Nanobody variants against a CheW-like protein

The target is a CheW-like domain-containing protein from Paenibacillus.

Target sequence: MSDFIIFNVANKSFAVHFSEIDEIQAAVEGTPLPFAEPWHGGVANIRGGLYTIINLRKKFNLFGQAPDSYQKIILLRQAKVALLVDDIENTASIEEADIEPVPDSSEKDIFHQAFRLDNRVIPILHVKLFLASTKTI

Starting nanobody, numbered sequentially rather than by an antibody scheme: EVKLVESGGGLVQPGGSLRLSCAASGSSEILFAMGWYRQTPGKQRDLVADILYHGNTNYGDSVKGRFTISRDNTKNTVYLQMNSLKPEDTAVYYCYGADVGLNEYWGQGTQVTVSS

Every binding verdict here rests on a computed assessment of predicted structures, with nothing measured.

1. Would T57V in CDR2 make the binder hold the target any differently from the starting design, the first template? Yes, more weakly, by prediction. The binder's Thr57 only grazes the target's Arg116, yet with valine the complex cannot be modelled with confidence. Valine has a similar shape but lacks the hydroxyl, and so faint a contact does not explain the loss. Thr57 stays.

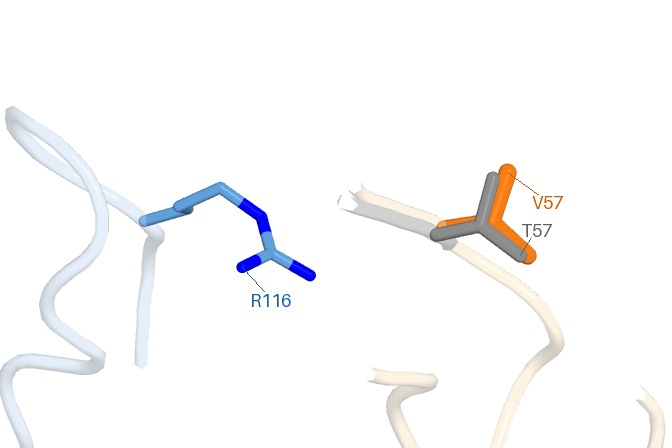
T57V is shown beside the target's Arg116, with the old side chain gray, the new one orange and target residues blue. Only one of the repeated predictions is pictured each time, with dashes for its possible hydrogen bonds; the text follows the consensus of the predictions, so the two can differ.

2. Is L102Y in CDR3 a gain or a loss for predicted binding? Seemingly a large loss. The binder's Leu102 nestles against the target's Phe14, Phe60 and Phe111, whereas the tyrosine variant finds no reliable placement. This aromatic patch probably suits leucine's shape better than a rigid ring with a polar tip. The template is unchanged.

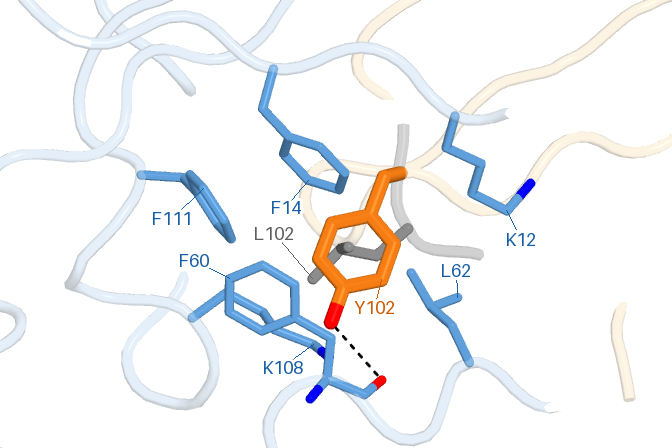
L102Y is shown with the target's Lys12, Phe14, Phe60, Leu62, Lys108 and Phe111.

3. Is predicted binding better after V100F in CDR3, or not? It is not; it is far worse. The binder's Val100 sits against the target's Val102, Phe111 and Pro123, and with phenylalanine the binding arrangement becomes uncertain. Both side chains are hydrophobic, so the likely problem is too little room for a ring. Valine is retained.

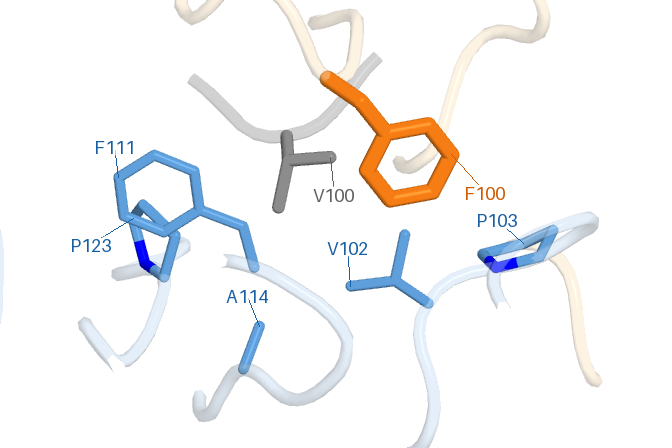
V100F appears among the target's Val102, Pro103, Phe111, Ala114 and Pro123.

4. Would G101F in CDR3 leave the nanobody binding any differently from the template? Yes, more strongly, by prediction. The binder's Gly101 only brushes the target's Lys12, while the new ring lies against the target's Phe60 and Phe111. The binder's Leu102 gives up those two residues and meets the target's Lys12 and Pro123 instead, and the binder's His54 loses a hydrogen bond to the target's Pro101 backbone. Covering more hydrophobic surface probably outweighs that lost bond. This variant becomes the template.

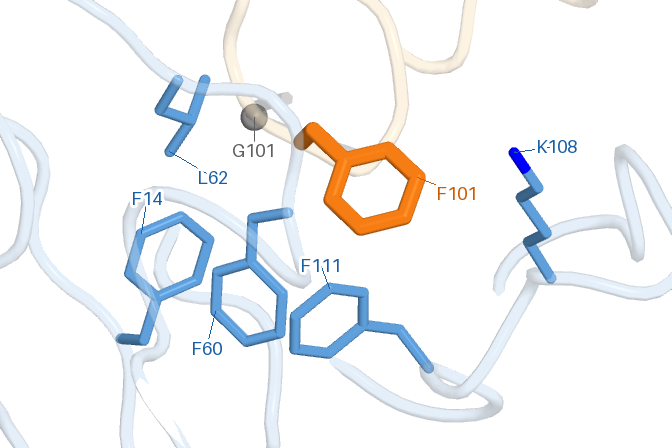
G101F is drawn with the target's Phe14, Phe60, Leu62, Lys108 and Phe111.

5. Does D50W in CDR2 count as a gain or a loss? Seemingly a large loss in modelled binding. The binder's Asp50 forms a salt bridge with Arg116, on a strand of the target. Tryptophan removes the negative charge and adds considerable bulk, and either could explain why no convincing complex emerges. Asp50 stays.

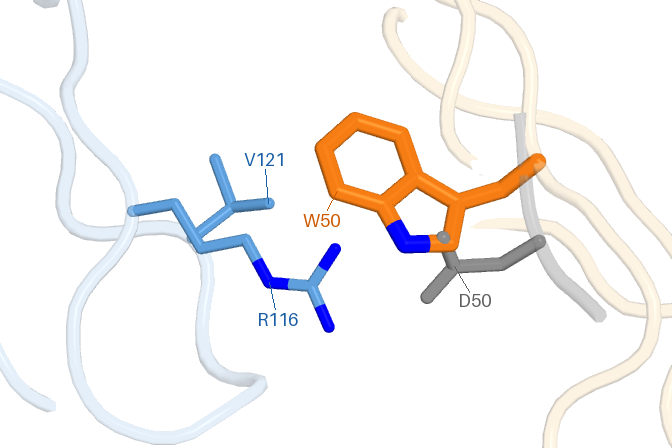
D50W is shown with the target's Arg116 and Val121.

6. Is binding expected to be better after F101V, or not? No, it is expected to be worse. The binder's Phe101 touches both Phe60 and Phe111 of the target, but valine reaches only Phe111. Together with the glycine comparison, this suggests that the position needs enough reach to span both rings. The template keeps Phe101.

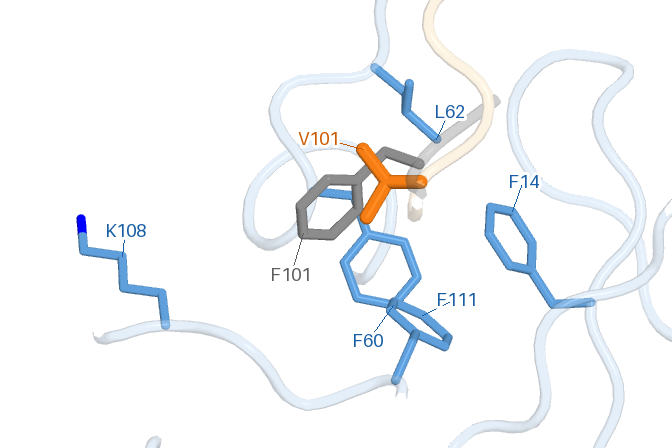
F101V appears with the target's Phe14, Phe60, Leu62, Lys108 and Phe111.

7. Would N58K in CDR2 alter how the binder holds the target? Yes, the predicted hold is much weaker. The binder's Asn58 hydrogen-bonds to Asn119 in a target loop, and the lysine variant cannot be placed with confidence. A long, charged side chain probably cannot reproduce the short amide's bond, and the target's nearby Arg116 may repel it. The change is dropped.

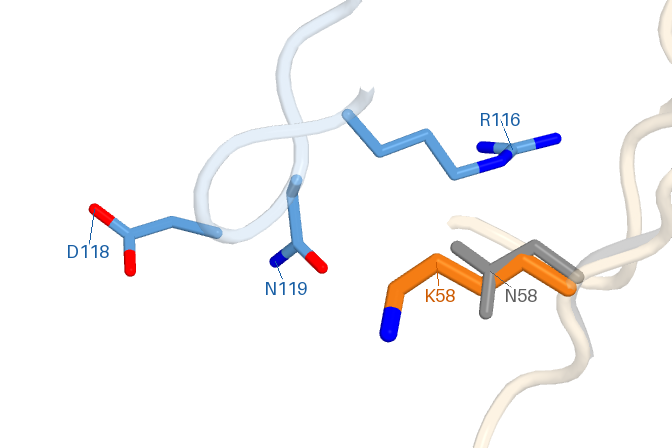
N58K is drawn beside the target's Arg116, Asp118 and Asn119.

8. Is the CDR2 change N56R a gain or a loss for computed binding? Apparently a large loss. The binder's Asn56 rests against the target's Glu100 and hydrogen-bonds to its Arg116. Arginine could in principle pair with the glutamate, but no dependable complex is predicted. It may be too long for the spot, and it cannot accept a hydrogen bond from Arg116 as asparagine can. Asn56 remains.

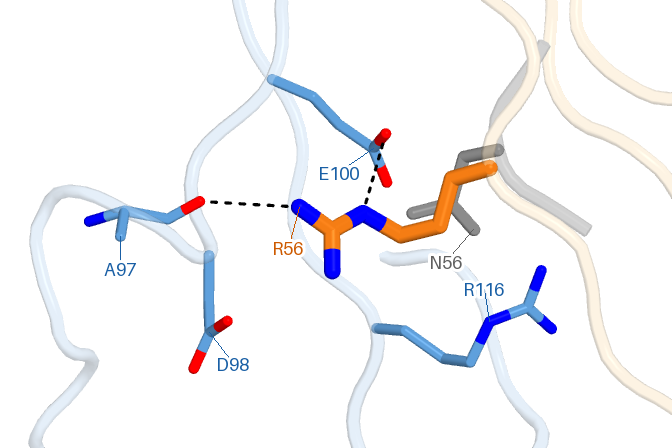
N56R is shown with the target's Ala97, Asp98, Glu100 and Arg116.

9. Is predicted binding better after A33L in CDR1, or not? Better, yes. The binder's Ala33 makes no consistent contact with the target, whereas leucine reaches Val121 on a target strand. The longer side chain probably fills spare room in a hydrophobic patch that the binder's Phe32 and Leu52 already touch. A33L joins G101F in the template.

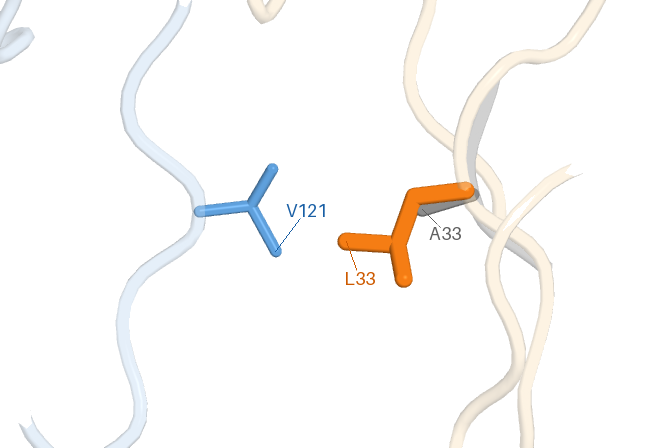
A33L appears beside the target's Val121.

10. Would L102V leave the nanobody binding any differently from this template? Yes, far more weakly, according to the prediction. The binder's Leu102 now lies against the target's Lys12, Phe14 and Pro123, and its backbone hydrogen-bonds to Lys12. With the shorter valine, the binder's position becomes uncertain. Since the larger tyrosine also fares badly, on an earlier template, leucine's particular length and branching seem to matter. Leucine stays.

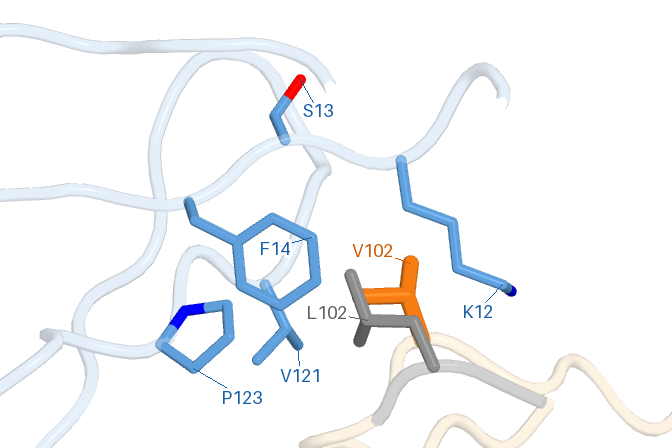
L102V is drawn with the target's Lys12, Ser13, Phe14, Val121 and Pro123.

11. Does N56A amount to a gain or a loss? Seemingly a large loss in predicted binding. In the current template, the binder's Asn56 touches and hydrogen-bonds to both Glu100 and Arg116 of the target. Alanine keeps only the bond from its own backbone to Arg116. Farther away, the binder's Ile30 loses contact with the target's Pro103, and the binder's Leu102 with the target's Phe14, so the amide may help seat the whole nanobody. The change is set aside.

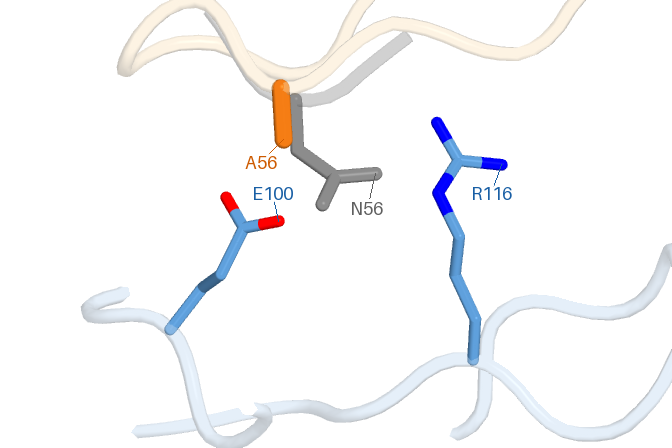
N56A is shown with the target's Glu100 and Arg116.

12. Is modelled binding better after L52Y in CDR2, or not? No, it is much worse. The binder's Leu52 fits against the target's Glu100, Arg116 and Val121, while the tyrosine variant yields no trustworthy arrangement. The ring may fit this space poorly and disturb Arg116, which also partners the binder's Asp50 and Asn56. Leu52 is kept.

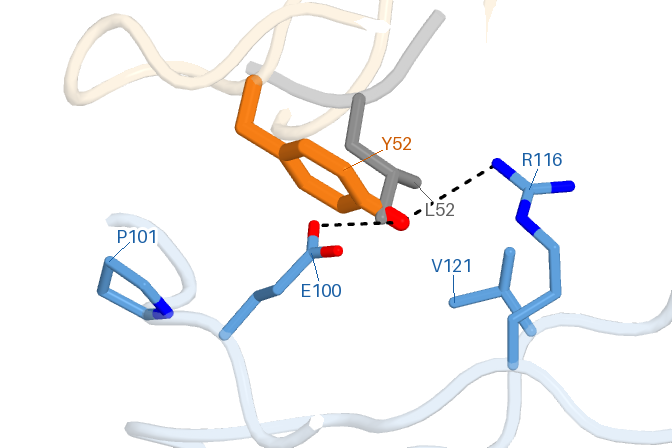
L52Y appears among the target's Glu100, Pro101, Arg116 and Val121.

13. Would H54R in CDR2 make any difference to binding? Yes, it is predicted to be weaker. The binder's His54 leans on Pro101 in a target loop, and arginine does too, so the contacts do not explain the result. A compact ring may simply sit better on proline than a flexible, charged chain does. His54 stays.

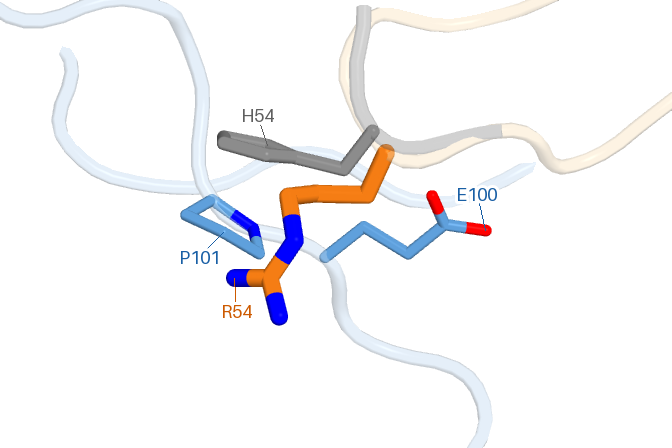
H54R is drawn beside the target's Glu100 and Pro101.

14. Is N56Y a gain or a loss for predicted binding? By all appearances a large loss. Tyrosine replaces the binder's amide that bonds to the target's Glu100 and Arg116, and the model no longer settles on a complex. With charged, small and aromatic replacements all far behind, the position appears to need asparagine's compact pairing of hydrogen-bond donor and acceptor. The template stands.

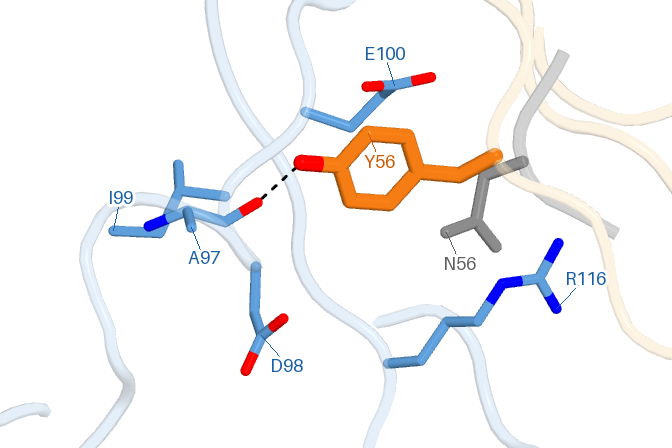
N56Y is shown with the target's Ala97, Asp98, Ile99, Glu100 and Arg116.

15. Is binding expected to be better after F32L in CDR1, or not? Better, yes, in the prediction. The binder's Phe32 contacts the target's Val102, Pro103, Ala114 and Val121, and leucine keeps the same partners, so the contacts alone do not account for the gain. A smaller, more flexible side chain may settle more easily on this aliphatic surface. F32L enters the template.

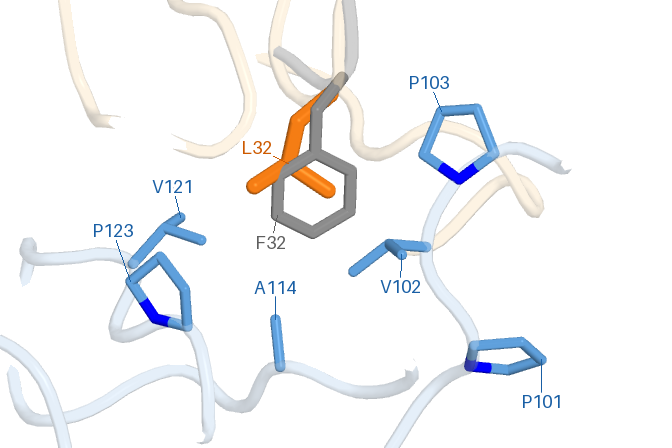
F32L appears with the target's Pro101, Val102, Pro103, Ala114, Val121 and Pro123.

16. Would L52D make the binder hold the target any differently from the template? Yes, far more weakly, as modelled. The binder's Leu52 lies against the target's Arg116 and Val121. Aspartate might seem a natural partner for arginine, but the variant has no reliable placement. It probably sacrifices nonpolar contact and buries a charge beside Val121. Taken with tyrosine's result, this points to a need for a medium-sized hydrophobic residue, and Leu52 remains.

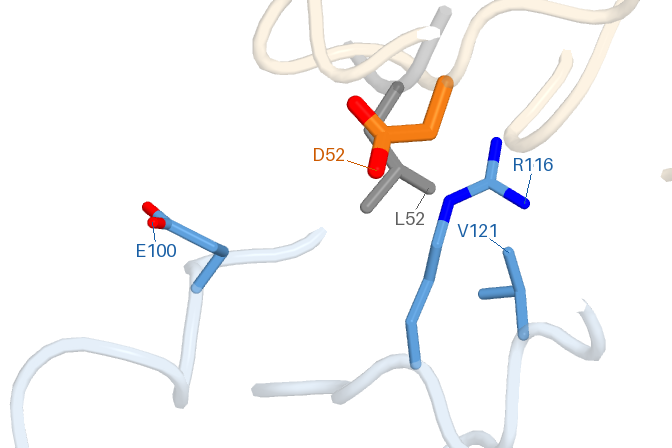
L52D is drawn with the target's Glu100, Arg116 and Val121.

17. Does E29F in CDR1 bring a gain or a loss? Seemingly a loss in predicted binding. The binder's Glu29 hydrogen-bonds to Ser106 in a target helix, although it also sits near the like-charged Glu107 of the target. Phenylalanine removes both the bond and the repulsion, and only skims the target's Lys108. The polar contact appears to be worth more than relief from the charge. Glu29 is retained.

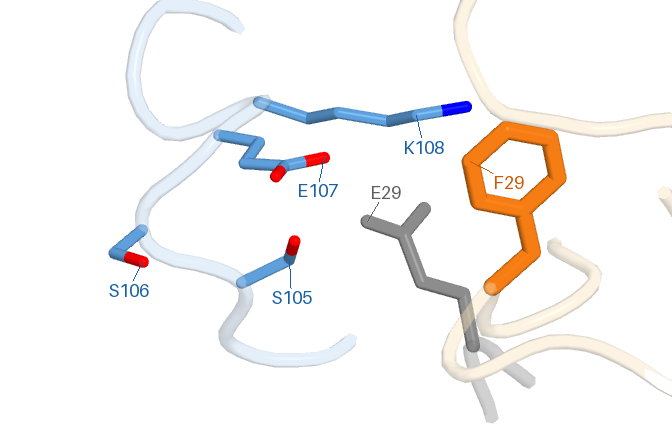
E29F is shown with the target's Ser105, Ser106, Glu107 and Lys108.

The best design overall is the template from round 15, which carries F32L, A33L and G101F. Its interface is modelled with confidence, and it is predicted to bind far better than the start.

Final sequence: EVKLVESGGGLVQPGGSLRLSCAASGSSEILLLMGWYRQTPGKQRDLVADILYHGNTNYGDSVKGRFTISRDNTKNTVYLQMNSLKPEDTAVYYCYGADVFLNEYWGQGTQVTVSS

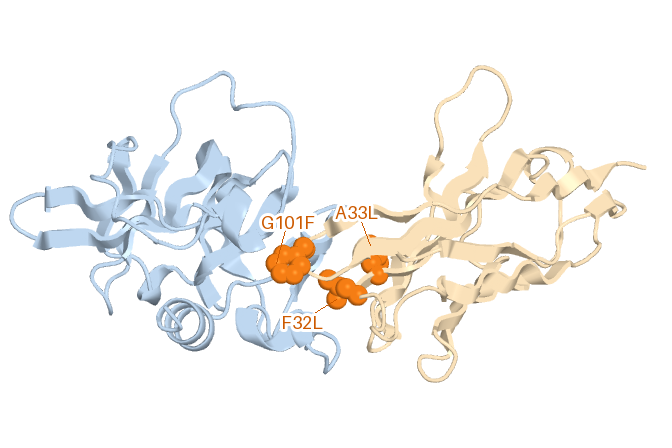
The whole final complex is shown with the target pale blue, the binder pale orange and the side chains changed by F32L, A33L and G101F as orange spheres.

Against this target, the predictions favor hydrophobic side chains of well-matched size. In CDR3, that means a compact Val100 against the target's Val102 and Phe111, an aromatic Phe101 reaching its Phe60, Glu107, Ile110 and Phe111, and Leu102 against its Lys12, Phe14 and Pro123. In CDR1, they favor leucines at positions 32 and 33 on the patch around the target's Val121.

They also favor a precise set of partners around the target's Arg116: the binder's Asp50 for the salt bridge, Leu52 for nonpolar contact and Asn56 for hydrogen bonds that extend to the target's Glu100. Nearby, the binder's Asn58 supplies a short amide for the target's Asn119. The binder's Glu29, His54 and Thr57 are also preferred to the replacements tried, by smaller margins. In the binder, the predictions argue against aromatic rings at positions 50, 52, 56, 100 and 102, shorter side chains at 56, 101 and 102, positive charge at 54, 56 and 58, and negative charge at 52.